# Editing a helical minibinder against an acyl carrier protein

The site on this acyl carrier protein from Methylobacterium indicum posed a mixed chemical problem. Leucine, isoleucine and phenylalanine side chains lay among serines and several acidic residues, so a binder had to cover a nonpolar patch while accommodating the polar groups around it. All structures and outcomes here were computed by structure prediction, and none was measured.

Target sequence: MSKTSSPDASTSGPAGPERAYIEGGVAAAIRKVKPSLAATDFERGTRFDDLEISSLELITIVFEIEDFFDIRIVDRNLDDLHSYGHACDVVGRLLAAGSASGAGPAA

Starting binder sequence: NKKKEKLKRKLERQYKFFKIIIKIRRKRADDEDDDEDGGGGIDEEKELKEYTSIFEKMMEIIERADDEDEDFEELFL

Predicted structure:
């Protein structure tokens, strides 16, 4: 009999290629807005404050992310944008929600 | 004319988000330490004041761009 590999316990966030895509796109957006960071490696815990990103730069990064991933970041998501890892998580959530919320909301 | 409206909406959204970010950063600083106006770190009020002035000037430039708007492109290059 086939072993049903139920995913009920195997979920570890985004799948590998999607994770690399998200991480790469967010990093690229940051480096595009602040070129002095072009050689900087970002870790999930790297805070934007630690990168000396001004509020103007951060907002510009948000718009670069929207353009790259074709997503719409809303006011509520801005609360979650304090680190590189949080930005990746927001992107992942919005990409997943775009899939789900496109299923027509209850009237 | 459509370019003008598109640029205006883009700028307005940027300014709105900028104000939200400033508010979040002020609140986060308060939560971590007592409120100190010692001038350390990011000066959010100065940044807000400066960007508000820039935003107002950019909106005026867009409004004046009725003619052949080569200045438009310089603004957004």
């Amino acid at each position: 009999m086939s072993k049903t590999s139920s995913p009920d316990a195997s979920t570890s966030g985004p799948a590998g290629p999607e994770r690399a895509y998200i991480e790469g796109g967010v990093a690229a957006a940051i480096r595009k807005v602040k070129p002095s960071l072009a050689a900087t490696d970002f870790e999930r815990g790297t805070r934007f404050d630690d990168l000396e990103i001004s509020s103007l730069e951060l907002i510009t990064i948000v718009f670069e992310i929207e353009d790259f991933f074709d997503i719409r970041i809303v006011d509520r998501n801005l609360d979650d944008l304090h680190s590189y890892g949080h930005a990746c998580d927001v992107v992942g959530r919005l990409l997943a929600a775009g899939s789900a919320s496109g299923a027509g909301p209850a009237a | 004319n459509k370019k003008k409206e598109k640029l205006k909406r883009k700028l307005e959204r940027q300014y709105k988000f900028f104000k939200i970010i400033i508010k979040i950063r002020r609140k986060r600083a308060d939560d971590e330490d007592d409120d100190e106006d010692g001038g350390g770190g990011i000066d959010e009020e100065k940044e807000l004041k400066e960007y508000t002035s820039i935003f107002e000037k950019m909106m005026e430039i867009i409004e004046r761009a009725d003619d052949e708007d080569e200045d438009f492109e310089e603004l957004f290059l």

The 77-residue binder met the target mainly through its first helix, with E47 and Y51 contributing from its second. Each step edited the best design so far, called the parent. Edits always refer to binder residues.

## Step 1: I22→L/R28→F/E47→A

I22→L/R28→F/E47→A was predicted to be very harmful, and the starting design remained the parent. Binder R28 had formed a salt bridge with target D49 and a hydrogen bond with H82, while binder E47 had hydrogen-bonded to target S54 and S55, and I22 had rested against S55. The variant could not be placed reliably. Phenylalanine and alanine cannot supply those polar bonds, a plausible reason for the loss.

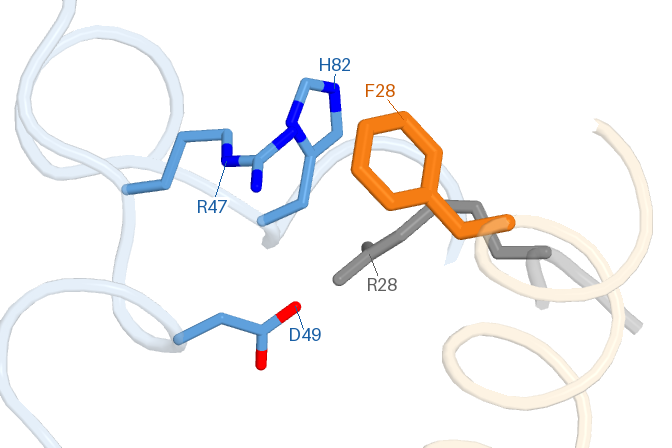
R28→F near target R47, D49 and H82, with the old side chain in gray, the new one in orange and target residues in blue. Here and below, any dashes link polar atoms that lie close in one sampled model; the description keeps to bonds found in a majority of the models.

## Step 2: K16→R/F18→I/I21→L

Predicted binding was much weaker with K16→R/F18→I/I21→L, and the edits were dropped. On the first helix, K16 had paired with target D75, F18 had covered target S55 and L56, and I21 had lain against target S55, L58, I59 and L78. No dependable pose emerged. Charge and hydrophobicity were largely conserved, which suggested that side-chain shape mattered.

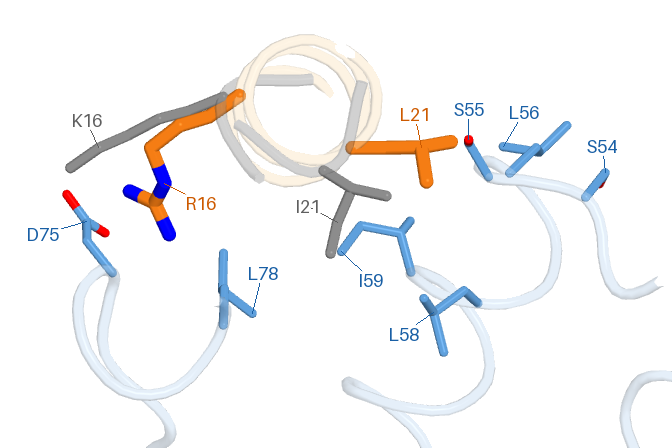
I21→L and K16→R overlaid on the parent's pose, near target S55, L58, I59, D75 and L78.

## Step 3: R28→N/E32→K/E47→D

The calculation disfavored R28→N/E32→K/E47→D, so the parent stood. Binder N28 only grazed target D49, giving up the arginine's bonds to D49 and H82. K32 lost the glutamate's faint contact with target R47, and binder D47 no longer held target S54 and S55. Binder F17 also slipped off target I73. Aspartate kept the charge at position 47 but is one carbon shorter, so reach was probably important.

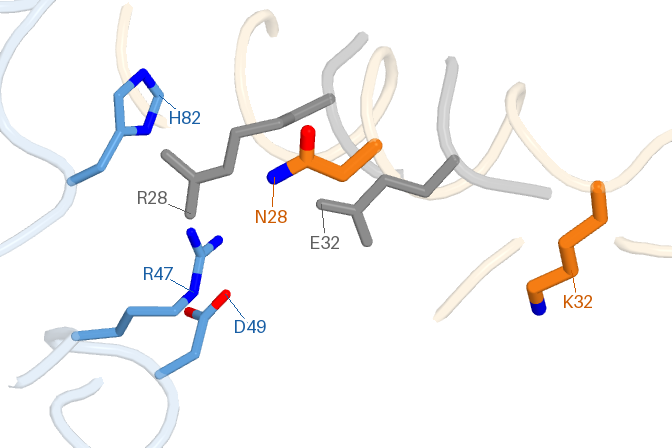
R28→N and E32→K beside target R47, D49 and H82.

## Step 4: K16→R/F17→L

K16→R/F17→L was predicted to be harmless but brought no gain, and it was not kept. R16 preserved the salt bridge to target D75. L17 still packed against target I59, F63 and L78, although it lost the phenylalanine's contacts with V62, I73 and V74. The ring's wider coverage therefore seemed dispensable, unless the arginine had offset its loss.

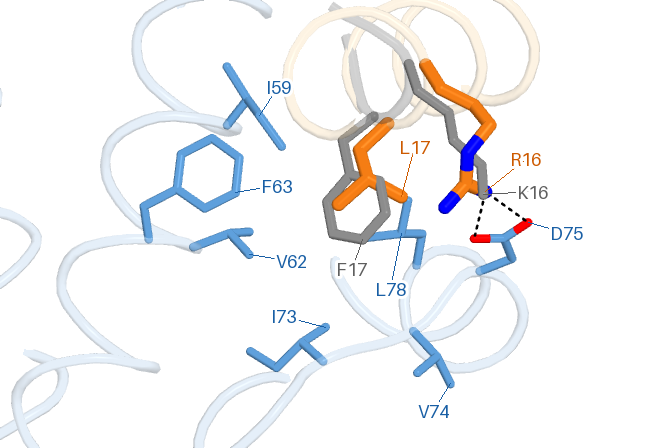
F17→L and K16→R with target I59, V62, F63, I73, V74, D75 and L78.

## Step 5: F17→I/F18→I/I22→Q

F17→I/F18→I/I22→Q was expected to reduce affinity sharply and was discarded. The two phenylalanines had spanned the target's nonpolar patch from L56 to L78, and I22 had adjoined target S55. The variant's placement was uncertain. Isoleucine is smaller than phenylalanine and branches close to the backbone, so two such replacements may have left the patch poorly covered.

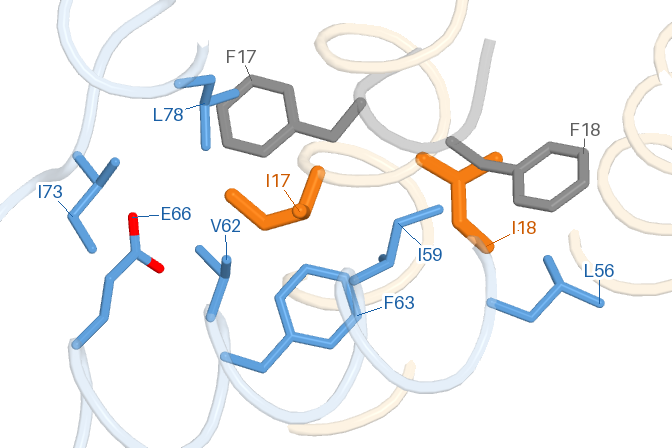
F17→I and F18→I facing target L56, I59, V62, F63, I73 and L78.

## Step 6: N1→S/Q14→K/I20→R

N1→S/Q14→K/I20→R was predicted to boost binding, and this variant became the parent. R20 retained the isoleucine's packing on target D75 and L78, and added a hydrogen bond to the D75 backbone and a salt bridge to D79. K14 touched target I59 as well as F63, while position 1 stayed clear of the target. Arginine's hydrocarbon stem and charged tip suited this boundary between nonpolar and acidic surface, making it a likely contributor, although it was not tested alone.

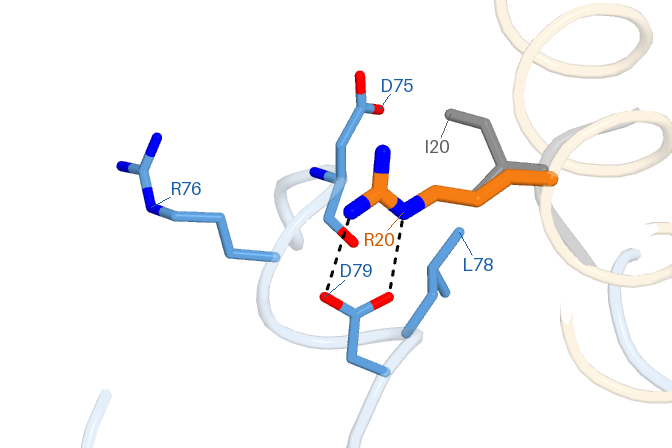
I20→R beside target D75, R76, L78 and D79.

## Step 7: F18→M/R25→H

With F18→M/R25→H, predicted binding fell steeply, and neither edit was retained. Binder R25 had linked target D49, the I53 backbone and S55 through a salt bridge and hydrogen bonds, and F18 had packed on target S55 and L56. The model found no convincing arrangement for the variant. Histidine is shorter than arginine and mostly uncharged, while methionine lacks a flat ring, so either edit could have been responsible.

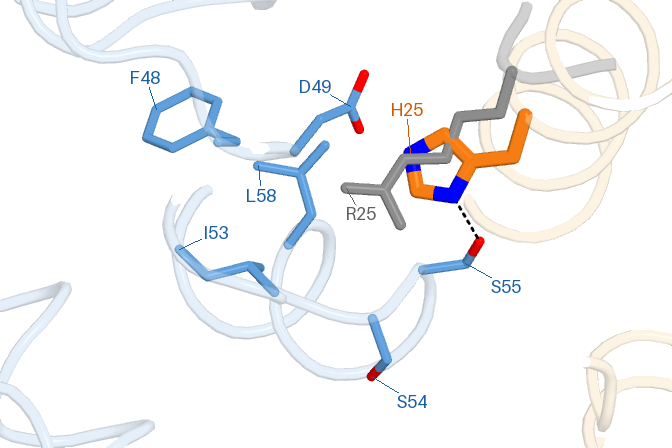
R25→H near target D49, I53, S54 and S55.

## Step 8: I22→A/R25→Q/E32→K

I22→A/R25→Q/E32→K was predicted to diminish binding, leaving the parent in place. Q25 kept a hydrogen bond to target S55 but lost the links to D49 and the I53 backbone. A22 made only slight contact with target S55, and binder E47 stopped packing there. K32 gave up the salt bridge that E32 had made with target R47 in this parent. Glutamine apparently reproduced only part of the arginine's role.

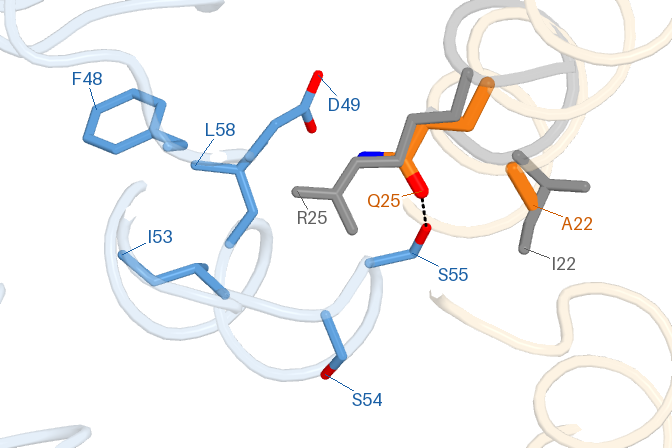
R25→Q and I22→A near target D49, I53, S54 and S55.

## Step 9: F17→L/I21→E

The calculation favored F17→L/I21→E, and both edits were carried forward. L17 packed on target I59, D75 and L78, shedding the ring's contacts with F63, I73 and V74. E21 lay against target S55, L58 and I59, as isoleucine had, and binder K14 lost its contact with I59. These contacts did not explain the gain. Because F17→L had been part of a neutral pair in step 4, E21 was a candidate, but the parent had changed since then.

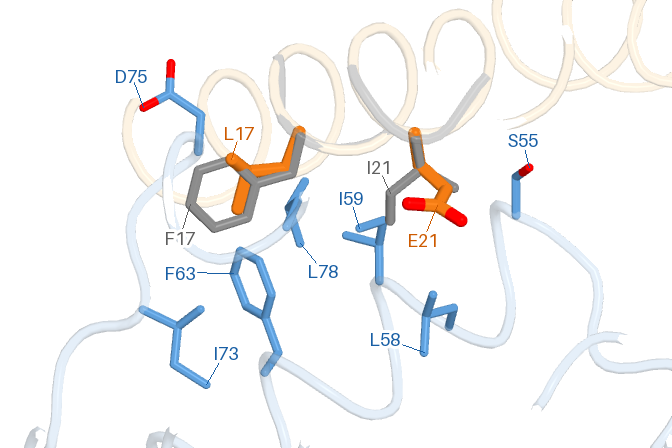
F17→L and I21→E with target S55, L58, I59, F63, D75 and L78.

## Step 10: K16→L/F18→I

K16→L/F18→I was strongly disfavored by the calculation and went no further. No trustworthy complex was obtained. Leucine could not replace the salt bridge from binder K16 to target D75, and isoleucine removed the ring that had covered target S55 and L56. Every variant so far lacking F18 had fared badly, though each carried other edits.

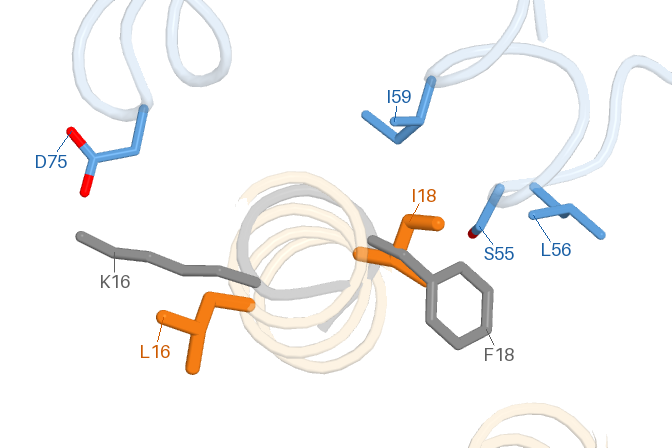
F18→I and K16→L overlaid on the parent's pose, near target S55, L56, I59 and D75.

## Step 11: I24→P/R25→L

A large loss of affinity was expected from I24→P/R25→L, so the parent was kept. Binder I24 had touched target L78, and R25 had packed on target S54 while hydrogen-bonding to S55 and the I53 backbone. The variant had no well-defined pose. A leucine side chain cannot donate those bonds, and proline probably disturbed the helix that carried most of the interface.

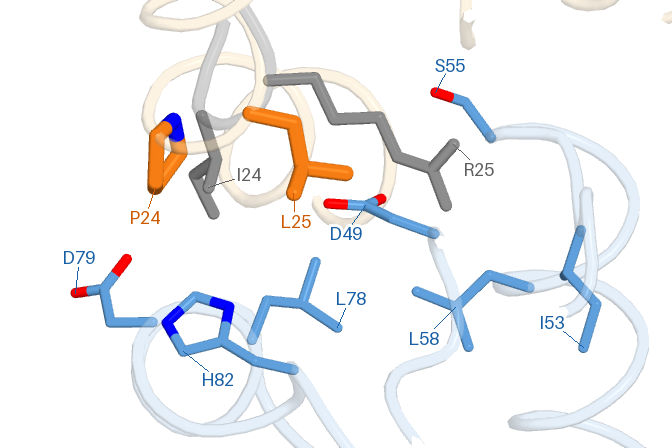
R25→L and I24→P overlaid on the parent's pose, near target I53, S55 and L78.

## Step 12: K10→Y/E21→Y

Predicted binding was weaker for K10→Y/E21→Y, which was set aside. Y10 packed on target F63 as lysine had. Y21 kept the contacts with target S55, L58 and I59 and gained a hydrogen bond to the L81 backbone. However, binder R25 lost its bond to the target I53 backbone, and binder R28 lost its bond to target H82. The bulky ring at position 21 may have displaced these neighbors, gaining one bond at the expense of others.

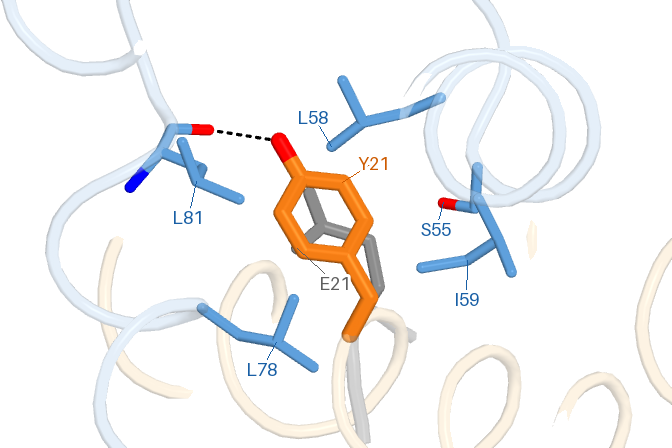
E21→Y among target S55, L58, I59, L78 and L81.

## Step 13: K10→D/R13→L/I22→L

K10→D/R13→L/I22→L was predicted to diminish binding severely and was not adopted. Binder R13 had packed on target F63 and R72, paired with E66 and hydrogen-bonded to the I73 backbone. K10 had also touched target F63, and I22 had touched S55. The variant's position was unresolved. Leucine removed a positive charge close to target R72, but any relief was probably outweighed by the lost polar bonds or the other edits.

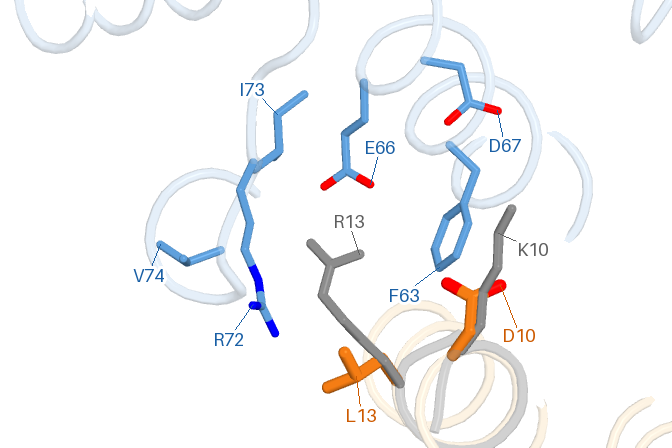
R13→L and K10→D overlaid on the parent's pose, near target F63, E66, D67, R72 and I73.

## Step 14: K14→Y/I24→V/E47→Q

The calculation judged K14→Y/I24→V/E47→Q very harmful, and the parent was unchanged. In this parent, K14 had hydrogen-bonded to target T60 and packed on F63, while I24 had met target L78. Binder E47 had bonded to target S54 and the backbone of S55 and L56. No reliable pose showed what survived. Backbone amides at the start of a helix suit a carboxylate, so neutral glutamine may have been a poorer partner despite its similar length.

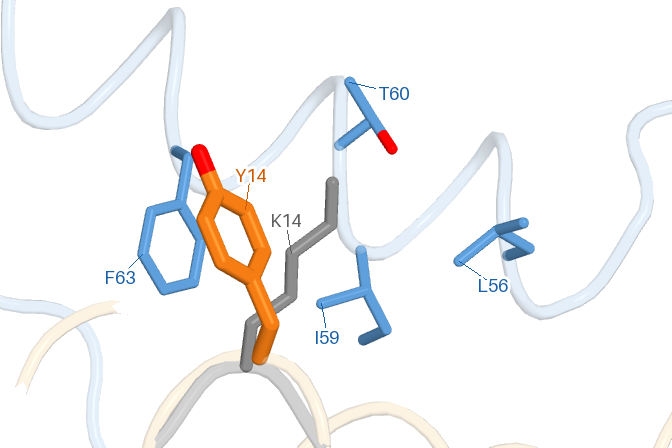
K14→Y overlaid on the parent's pose, near target L56, I59, T60 and F63.

## Step 15: K10→M/I22→H

K10→M/I22→H gave far weaker predicted binding and was abandoned. Binder K10 had rested on target F63 and I22 on target S55, and the variant could not be positioned with confidence. These modest contacts did not account for so large a loss. Histidine may have fitted poorly beside the serine, or the lysine's charge may have been useful near an acidic target.

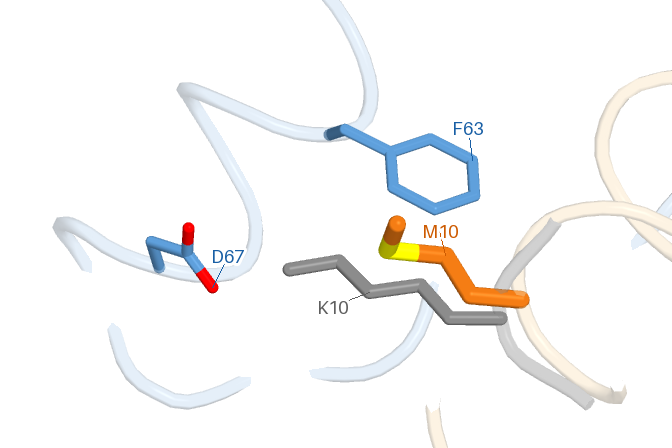
K10→M overlaid on the parent's pose, near target F63 and D67.

## Step 16: K16→R/M58→N/E70→P

K16→R/M58→N/E70→P was expected to enhance affinity, and the variant became the parent. R16 formed the same salt bridge to target D75 as lysine had. Binder position 58, in the second helix, and position 70, in a loop, made no lasting contact before or after. The contacts thus left the gain unexplained, although an effect on the binder's own conformation was possible.

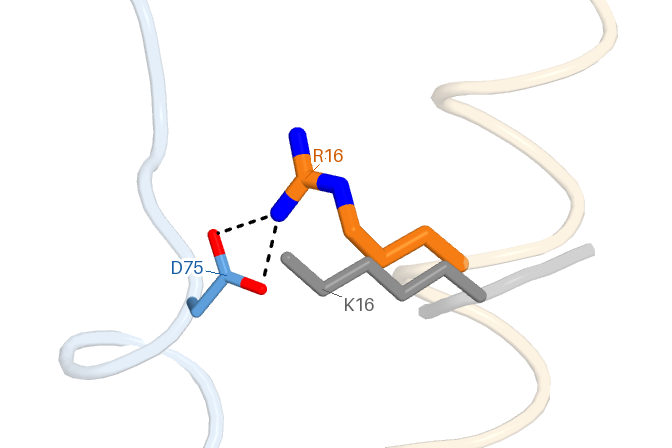
K16→R beside target D75.

## Step 17: R13→F/F18→T/I24→W

R13→F/F18→T/I24→W was predicted to be highly harmful and was not carried forward. The model gave no credible placement. Phenylalanine could not reproduce the bonds from binder R13 to target E66 and I73, and threonine offered little to cover target S55 and L56. Tryptophan may also have been too large where I24 had met target L78.

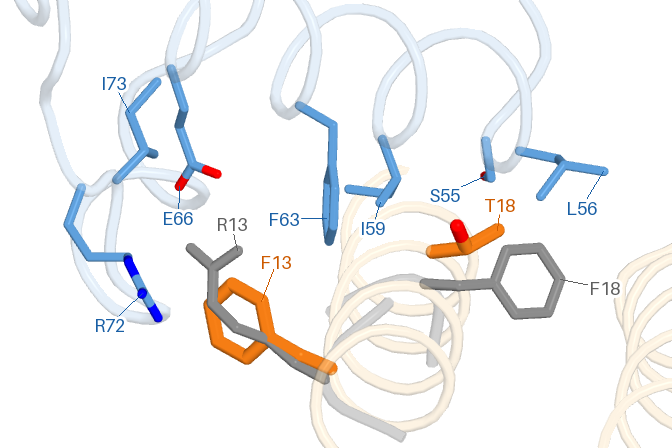
R13→F and F18→T overlaid on the parent's pose, near target S55, L56, F63, E66, R72 and I73.

## Step 18: K10→F/R20→Y/Y51→F

Affinity was expected to drop greatly with K10→F/R20→Y/Y51→F, and the parent stayed. Binder K10 had packed on target F63 and Y51 on target L56, while R20 had engaged target D75, L78 and D79. The variant's binding mode was uncertain. Tyrosine could not maintain the salt bridge to D79, and a cost from that loss would agree with step 6, though the other edits could also have contributed.

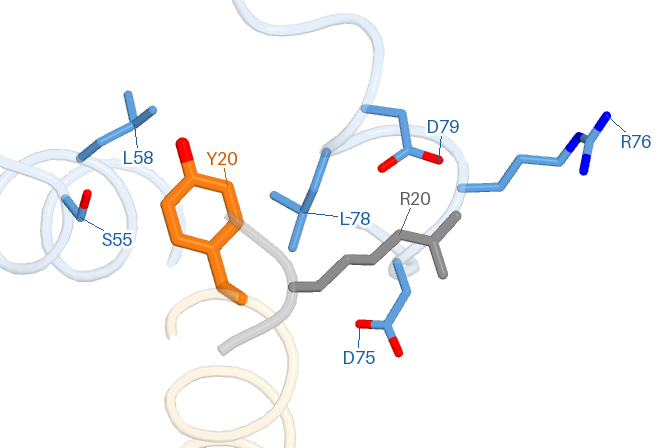
R20→Y near target D75, R76, L78 and D79.

## Step 19: K6→F/K14→F/E47→V

The calculation heavily disfavored K6→F/K14→F/E47→V, and it too was discarded. Binder K6 had made no persistent contact, but K14 had bonded to target T60, and E47 to target S54, S55 and L56. No dependable complex was predicted. The nonpolar replacements could form none of these hydrogen bonds, which probably contributed to the loss.

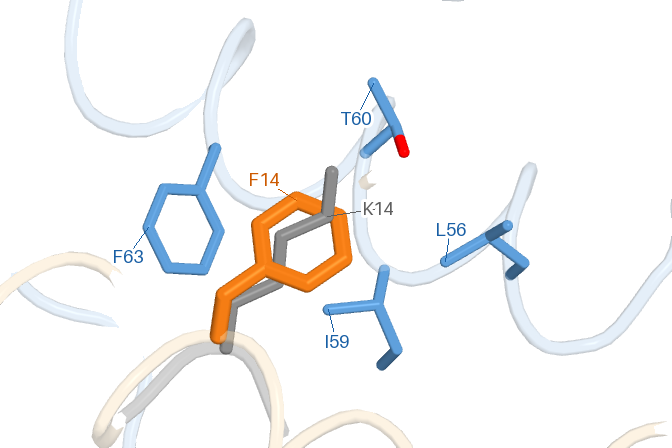
K14→F overlaid on the parent's pose, near target L56, I59, T60 and F63.

## The resulting design

The best design came from step 16 and carried N1→S/Q14→K/K16→R/F17→L/I20→R/I21→E/M58→N/E70→P. Its interface was modelled with confidence, and its predicted binding was much stronger than that of the starting design.

Final binder sequence: SKKKEKLKRKLERKYRLFKREIKIRRKRADDEDDDEDGGGGIDEEKELKEYTSIFEKNMEIIERADDEDPDFEELFL

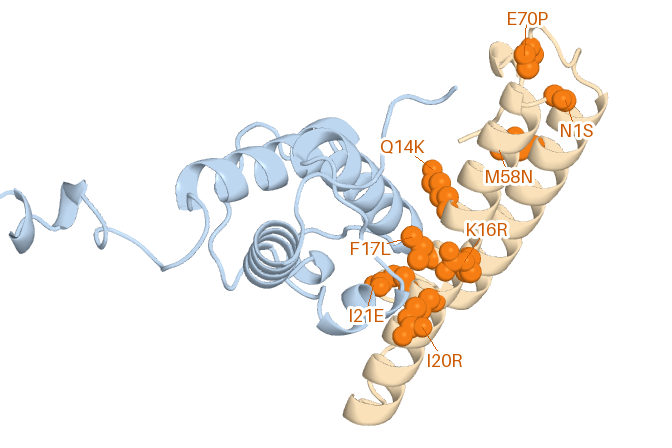
The final complex, with the target in pale blue, the binder in pale orange and side chains that differ from the start as orange spheres.

## What the predictions favored

The predictions favored a compact packing center bordered by long polar side chains, although no edit was tested alone. At the center, binder L17 sufficed against target I59 and L78, and E21 was accommodated against target S55, L58 and I59. The favored designs all retained an aromatic residue at 18 and at 51 against target L56, with isoleucines at 22 and 24 against target S55 and L78.

Around this center, binder arginines at 13, 16, 20 and 28 paired with target E66, D75, D79 and D49, respectively. Binder R25 and E47 supplied hydrogen bonds to the target's I53 to L56 segment, and binder lysines at 10 and 14 lay against target F63, with K14 also bonding to T60.

The changes to avoid, on this evidence, were replacing F18 or I22, shortening or neutralizing binder E47, introducing proline into the first helix or a bulky ring at 21, and exchanging the bordering arginines and lysines for uncharged side chains.